Minibinder variants against a bacterial DUF5615 domain-containing protein

The target is a DUF5615 domain-containing protein from bacteria, with this sequence: MKLLLDQNISRKLVKKLQNLFPETNHVYLLGLQIASDEEVWNYARNNNFIIVTQDSDFYERSLVYGYQVKIIWLRTGNTTTQNIEQILIKHHKDILMLEKDETLGCLQIY

The starting binder has this sequence: SFPEALAFFITYNYLKGEITESEAEKMLLVLGPEYLREFENFMRKTAGLSKEEQAEIVGRVLEKERDFRENKEEYVREFYRVLRRVR

The predicted pose of the binder on its target:
């Protein structure tokens, strides 16, 4: 499973997530930090990333464009990098299900 | 891409009541059967929402498309060209 961390998520998580989510990357590290949502979406589709985001924009895009790209939507509000790390680790099995089940497009985490 | 954004513009206009469902479906099929299928999928996934709520979602996604924002006149022109083909 490859996670693509959106701009608002700390890039420090890339190393912290390597054990459960090898090949996880961040939009900043890929030079996409000022890219549009469309450009980030297309990159994720072409490179088999699951987008991790804190806002509804990618979820809404998935409703319109379909499940070409899987979305993890963190609906936690403002929170710490450590809490985001623990949330993603805790939901590892749910993320595996999101990836393999073609009827699932978005995992919303409160 | 231009055909994908035009398809969402068609969907938006249907949800706003500017064209009928039959017109929207025919127009989407002119662009390609995948766009009609995407329309049907969106409508099914959002069936619990009002048409106003559905239009707001499509509108927000469409307004984030750079090509659409920067070339609205071309999308409007193509919309009416395709509409004339099905009327």
């Amino acid at each position: 499973m490859k996670l693509l961390l959106d701009q608002n998520i700390s890039r420090k998580l890339v190393k912290k997530l390597q054990n459960l989510f090898p090949e996880t990357n961040h939009v900043y590290l890929l030079g996409l930090q000022i890219a549009s949502d469309e450009e980030v979406w297309n990159y994720a589709r072409n490179n088999n990333f699951i987008i991790v985001t804190q806002d509804s924009d990618f979820y809404e895009r998935s409703l319109v464009y379909g499940y070409q790209v899987k979305i993890i939507w963190l609906r936690t509000g403002n929170t710490t990098t450590q809490n985001i790390e623990q949330i993603l680790i805790k939901h590892h099995k749910d993320i595996l299900m999101l990836e393999k089940d073609e009827t699932l497009g978005c995992l919303q985490i409160y | 891409s231009f055909p994908e954004a035009l398809a969402f513009f068609i969907t938006y206009n249907y949800l706003k009541g500017e064209i009928t469902e039959s017109e929207a479906e025919k127009m989407l099929l002119v662009l390609g059967p995948e766009y009609l299928r995407e329309f049907e999928n969106f409508m099914r996934k959002t069936a619990g929402l009002s048409k106003e709520e559905q239009a707001e979602i499509v509108g927000r996604v469409l307004e984030k498309e750079r090509d659409f924002r920067e070339n609205k006149e071309e999308y409007v022109r193509e919309f009416y060209r395709v509409l004339r083909r099905v009327r």

All structures and outcomes here are predicted rather than measured, and real binding may differ.

The first step, Phe8Ile/Lys64Arg in the binder, is expected to enhance affinity greatly. In helix 1, Ile8 lies against target Val64 and Tyr65, as the phenylalanine does. In helix 4, Arg64 preserves the lysine's salt bridge to target Asp57. With the partners unchanged, the contacts do not explain the gain or show which edit supplies it. Both edits enter the baseline, the best design so far, on which each step is built and judged.

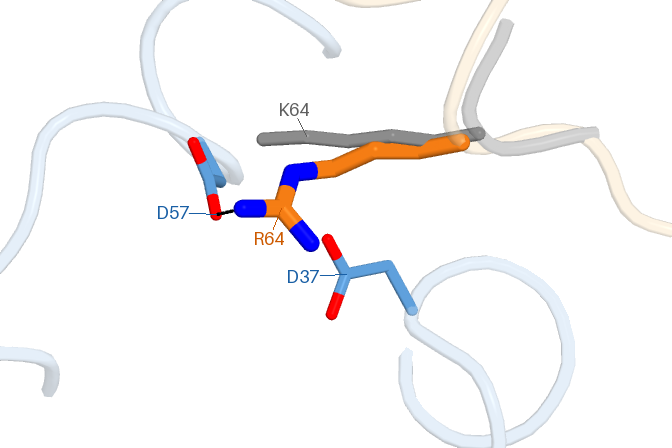
Lys64Arg beside target Asp37 and Asp57, with the old side chain gray, the new one orange and target residues blue. Each close-up shows one of several predicted models, with close polar atoms joined by dashes; the text counts only contacts that most of the models share.

Lys45Asn/Glu65Ser leaves predicted affinity about the same. In binder helix 3, Asn45 hydrogen-bonds to target Tyr67, where the lysine rests. Binder Glu65, in a loop, forms a salt bridge with target Arg61 and a hydrogen bond with target Tyr65, but sits near the like charge of target Glu38. Serine gives up the bonds and the repulsion together, so the effects may cancel. The baseline stays.

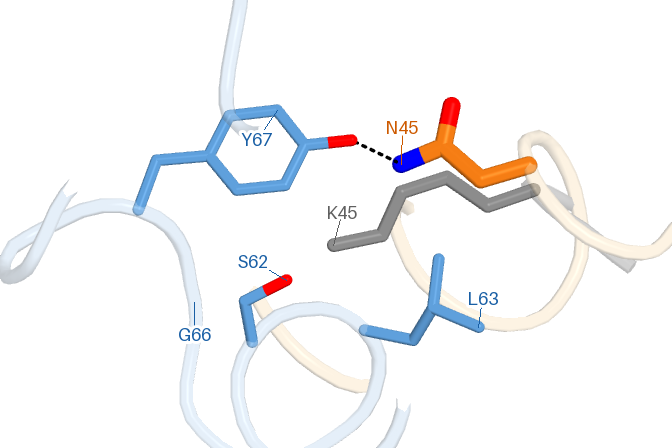
Lys45Asn with target Ser62, Leu63, Gly66 and Tyr67.

Lys45Leu/Ile57His/Val61His gives a far poorer predicted binder. In the baseline's helix 4, Ile57 leans on target Glu60, while Val61 nestles among target Glu60, Arg61, Val64 and Tyr65. Polar rings may fit badly in place of these aliphatic side chains, but the variant cannot be placed reliably on the target, so its contacts are unknown.

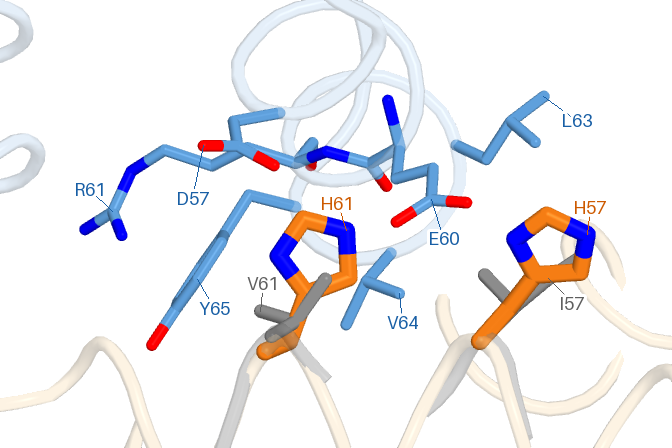
Val61His and Ile57His overlaid on the baseline pose, near target Glu60, Arg61, Val64 and Tyr65.

Ile57Asn/Glu65Tyr is expected to reduce affinity sharply. The binder loses both the hydrophobic side chain that meets target Glu60 and the charge that pairs with target Arg61. No dependable binding geometry emerges, and either edit could be responsible.

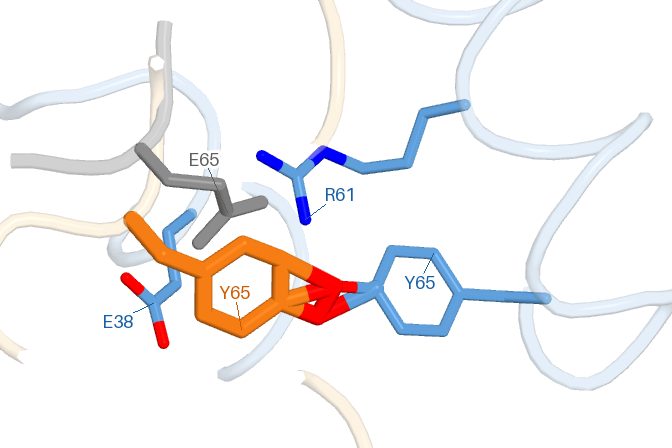
Glu65Tyr with target Glu38, Arg61 and Tyr65.

With Lys45Leu/Ile57Arg, the design is a much poorer predicted binder. An arginine at binder position 57 might seem a natural partner for target Glu60, yet the modelled complex is too uncertain to support such a pairing. Glutamate also has a nonpolar stem, which a compact isoleucine may cover better than a long, charged side chain does.

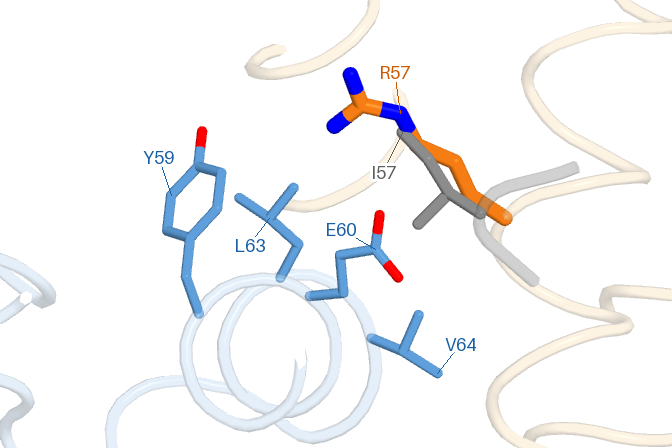
Ile57Arg with target Tyr59, Glu60, Leu63 and Val64.

Phe42Leu/Val61Arg brings a large drop in expected affinity. In the baseline, Phe42 of helix 3 covers the hydrophobic target pair Leu63 and Val64, and binder Val61 sits close to target Arg61. An arginine there could add both crowding and charge repulsion, although the variant has no trustworthy pose in which to check this.

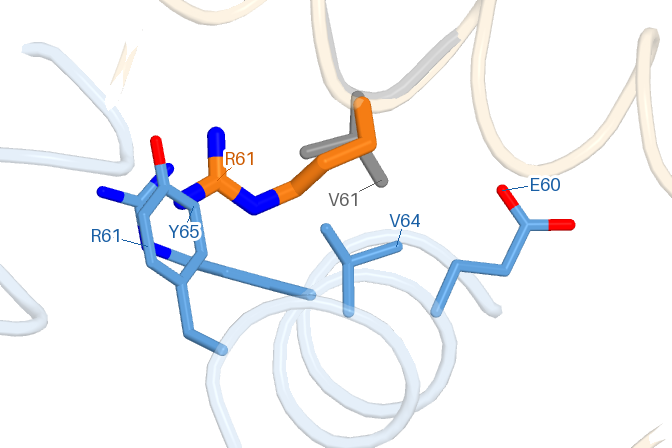
Val61Arg overlaid on the baseline pose, among target Glu60, Arg61, Val64 and Tyr65.

Phe42Met/Glu65Ile makes a poorer predicted binder. Binder Met42 still reaches target Val64 but loses Leu63. Binder Ile65 only grazes target Glu38 and Tyr65 and cannot make the glutamate's polar bonds. Elsewhere, binder Lys45 gains contact with target Leu63 and hydrogen bonds to the backbone of Ser62 and Leu63, apparently too little to compensate.

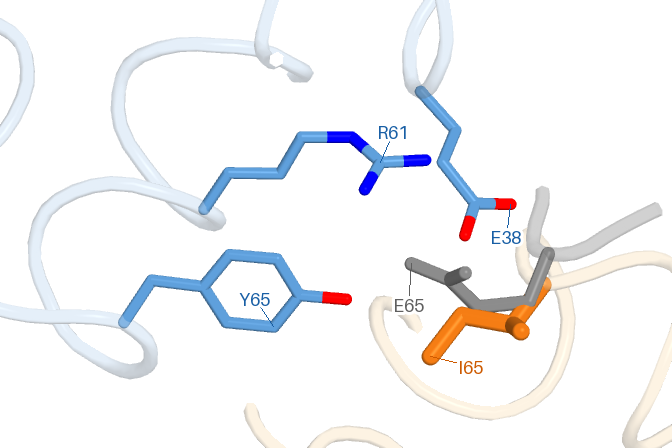
Glu65Ile with target Glu38, Arg61 and Tyr65.

Lys45Leu/Arg64Lys is expected to leave affinity essentially unchanged, and is not carried forward. Binder Leu45 lies against target Leu63 and Tyr67, and Lys64 pairs with target Asp37 as well as Asp57. Meanwhile, binder Glu4 loses contact with target Tyr65, and binder Val61 with target Arg61. Since Leu45 is tolerated here, the earlier losses that include it probably stem from the accompanying edits at positions 57 and 61.

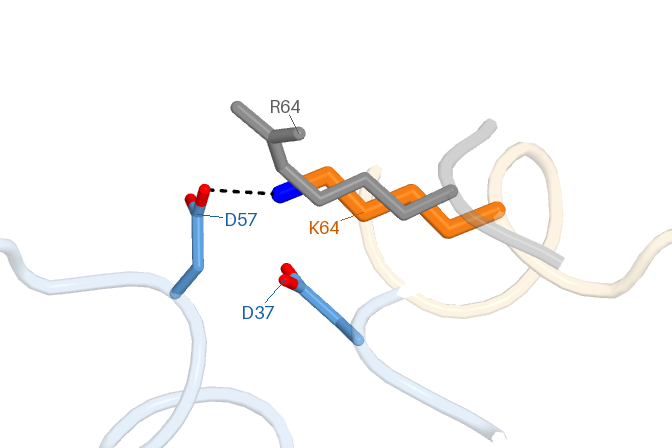
Arg64Lys with target Asp37 and Asp57.

Glu4Val/Ile57Arg is expected to reduce affinity greatly. The edits replace the binder side chains that rest on target Tyr65 and Glu60, respectively, and the resulting interface cannot be modelled with any certainty. A second large loss with Arg57, now alongside a different edit, casts suspicion on the replacement of Ile57.

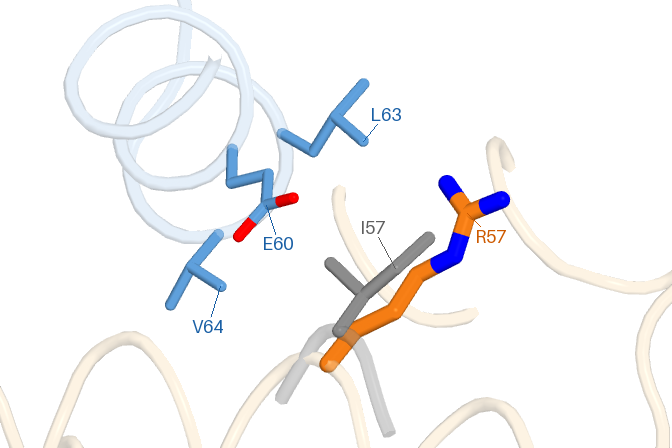
Ile57Arg with target Glu60, Leu63 and Val64.

The step Glu4Leu/Ala5Ile/Glu65Leu yields a poorer predicted binder. In binder helix 1, Leu4 keeps the contact with target Tyr65, while position 5 goes from brushing that tyrosine to brushing target Glu38. Binder Leu65 puts a nonpolar group against the same acid and forfeits the bonds to target Arg61 and Tyr65. Binder Val61 also parts from target Tyr65. These losses seem to outweigh a new hydrogen bond from binder Lys45 to the backbone of target Leu63.

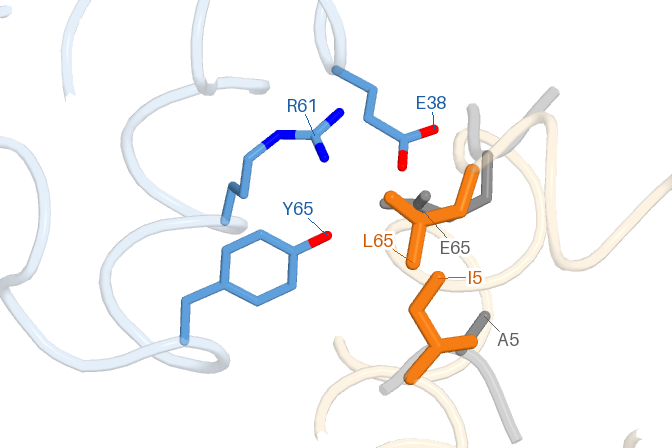
Glu65Leu and Ala5Ile with target Glu38, Arg61 and Tyr65.

Predicted affinity falls steeply with Lys45Met/Arg64Tyr. Binder Met45 makes only glancing contact with target Leu63 and Tyr67. Binder Tyr64 lies against target Asp57 and Arg61 and hydrogen-bonds to Glu60, but a neutral ring cannot retain the salt bridge to Asp57. Charge may matter more here than added contact, though the two edits are not separated.

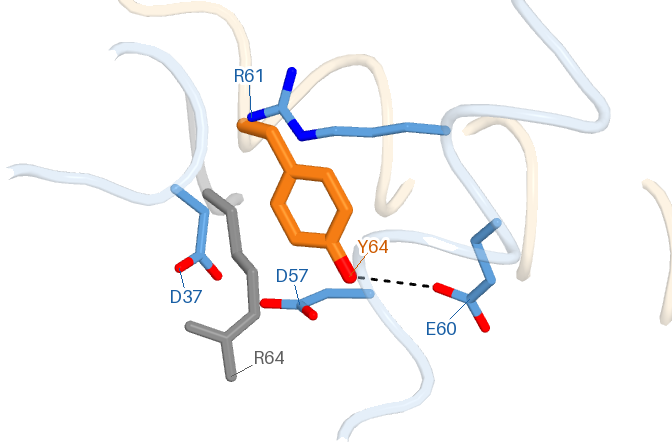
Arg64Tyr with target Asp37, Asp57, Glu60 and Arg61.

Glu4Val/Ala5Ile/Ile57Gln produces a far poorer predicted binder, with no reliable placement on the target. Near target Tyr65, binder helix 1 receives two beta-branched residues, which generally suit helices less well than glutamate and alanine. The variant also swaps Ile57 for a polar residue, a feature it shares with several other large losses.

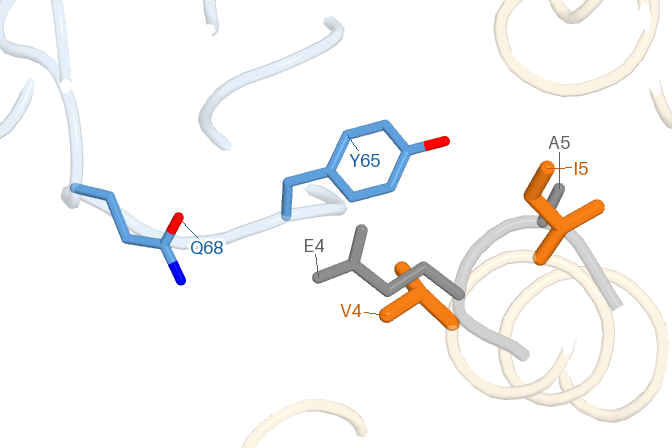
Glu4Val and Ala5Ile with target Tyr65 and Gln68.

Arg64Asn/Glu65Met is expected to reduce affinity by a wide margin. The binder's salt bridges to target Asp57 and Arg61 both disappear, and the neutral replacements merely skim the surface. Binder Val61 loses contact with target Arg61 and Tyr65, although binder Lys45 gains a hydrogen bond to the backbone of target Leu63. The result is consistent with a need for positive charge at binder position 64.

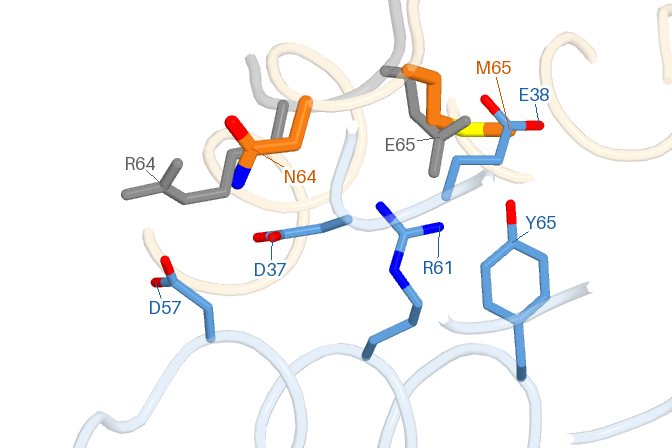
Glu65Met and Arg64Asn with target Asp37, Glu38, Asp57, Arg61 and Tyr65.

Glu38Gln/Arg64Lys gives a better predicted binder. The binder's own Glu38, in helix 3, hardly reaches target Val64, Tyr65 and Gln68, whereas Gln38 settles against Val64 and Tyr65. A neutral amide is plausibly easier to bury on this patch than a carboxylate. Binder Lys64 adds a salt bridge to target Asp37 while keeping Asp57, and binder Glu4 slips away from target Tyr65. Arg64Lys brings no net gain when paired with Lys45Leu, which points toward Gln38 without proving its role. Both edits join the baseline.

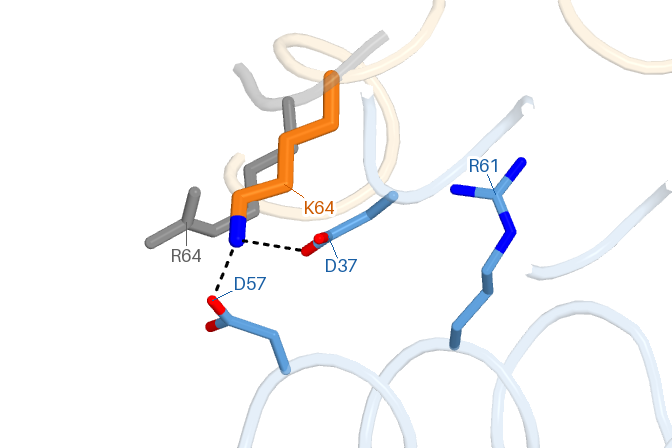
Arg64Lys with target Asp37, Asp57 and Arg61.

Phe42Leu/Glu65Arg is expected to reduce affinity relative to this baseline. Binder Leu42 holds target Leu63 but loses Val64. Binder Arg65 trades the salt bridge with target Arg61 for one with Glu38 and still hydrogen-bonds to target Tyr65. As with methionine, leucine covers only part of the patch spanned by Phe42, which may contribute to the loss.

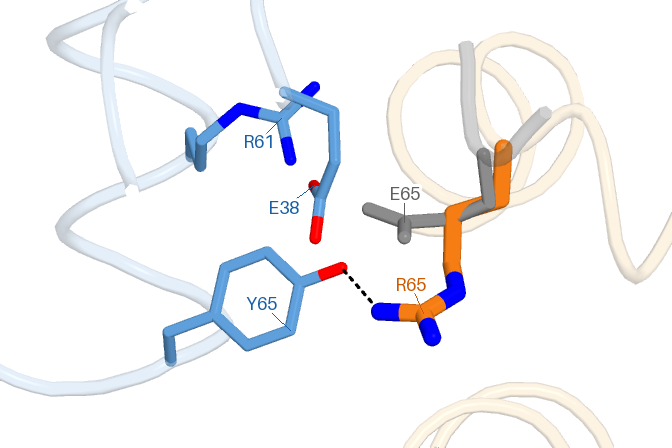
Glu65Arg with target Glu38, Arg61 and Tyr65.

Ser1Gln/Glu4Asp makes no appreciable difference to predicted affinity. Before and after, binder position 1 is only in faint contact with target Glu38, and position 4 with target Tyr65. There seems to be little interaction for these edits to alter, and neither is kept.

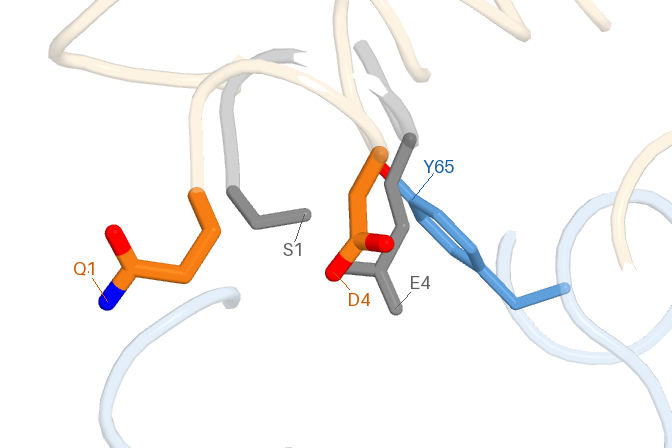
Ser1Gln and Glu4Asp with target Tyr65.

Ala5Tyr/Ile8Ala/Lys45Val is expected to enhance affinity. Binder Ala5 has no consistent partner, but Tyr5 lies against target Tyr65 and hydrogen-bonds to target Glu38. The smaller Ala8 largely withdraws from target Val64 and Tyr65, and Val45 only grazes target Leu63 and Tyr67. Binder Glu4 regains target Tyr65 and forms a salt bridge with target Arg45, while binder Lys64 loses its bridge to target Asp37. Shrinking position 8 may let helix 1 engage through positions 4 and 5, but no single edit can be credited. All three are carried forward.

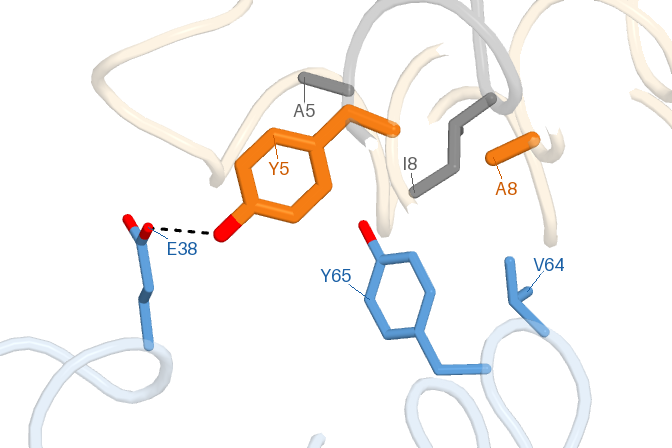
Ile8Ala and Ala5Tyr with target Glu38, Val64 and Tyr65.

This variant is the best overall, a far better predicted binder than the start, with a confidently modelled interface. Its net edits are Ala5Tyr/Phe8Ala/Glu38Gln/Lys45Val, and its sequence is: SFPEYLAAFITYNYLKGEITESEAEKMLLVLGPEYLRQFENFMRVTAGLSKEEQAEIVGRVLEKERDFRENKEEYVREFYRVLRRVR

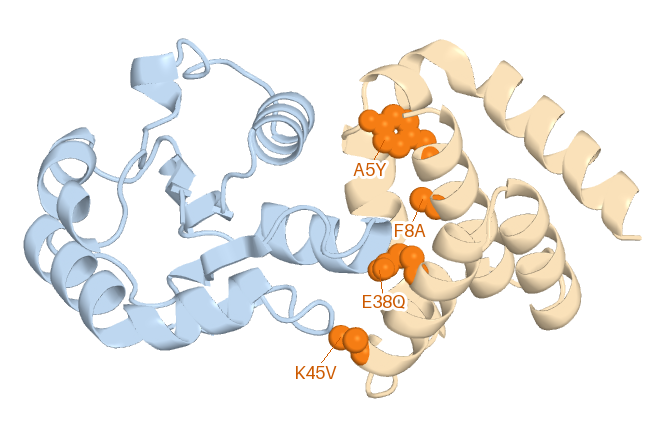
The whole final complex, with the target pale blue, the binder pale orange and the side chains that differ from the start as orange spheres.

The predictions favor a binder that covers target Leu63, Val64 and Tyr65 with uncharged side chains and matches the charges around them. Binder Phe42 spans Leu63 and Val64, while Gln38 rests on target Val64, Tyr65 and Gly66 and hydrogen-bonds to the Leu63 backbone. In helix 4, they favor branched hydrophobic residues at binder positions 57 and 61, and lysine or arginine at 64, facing target Asp57. Binder Arg60 pairs with target Glu60, though no edit tests it. In helix 1, the preferred combination is an acid at 4 for target Arg45, tyrosine at 5 for target Glu38 and Tyr65, and a small residue at 8. Binder position 45 accepts varied side chains, and position 65 does well with glutamate, with serine apparently tolerated.

Because the edits come in groups, the cautions are inferences. The predictions disfavor polar or charged replacements for binder Ile57 and Val61, a neutral residue at 64, leucine or methionine in place of Phe42, and bulky hydrophobic residues or arginine at 65.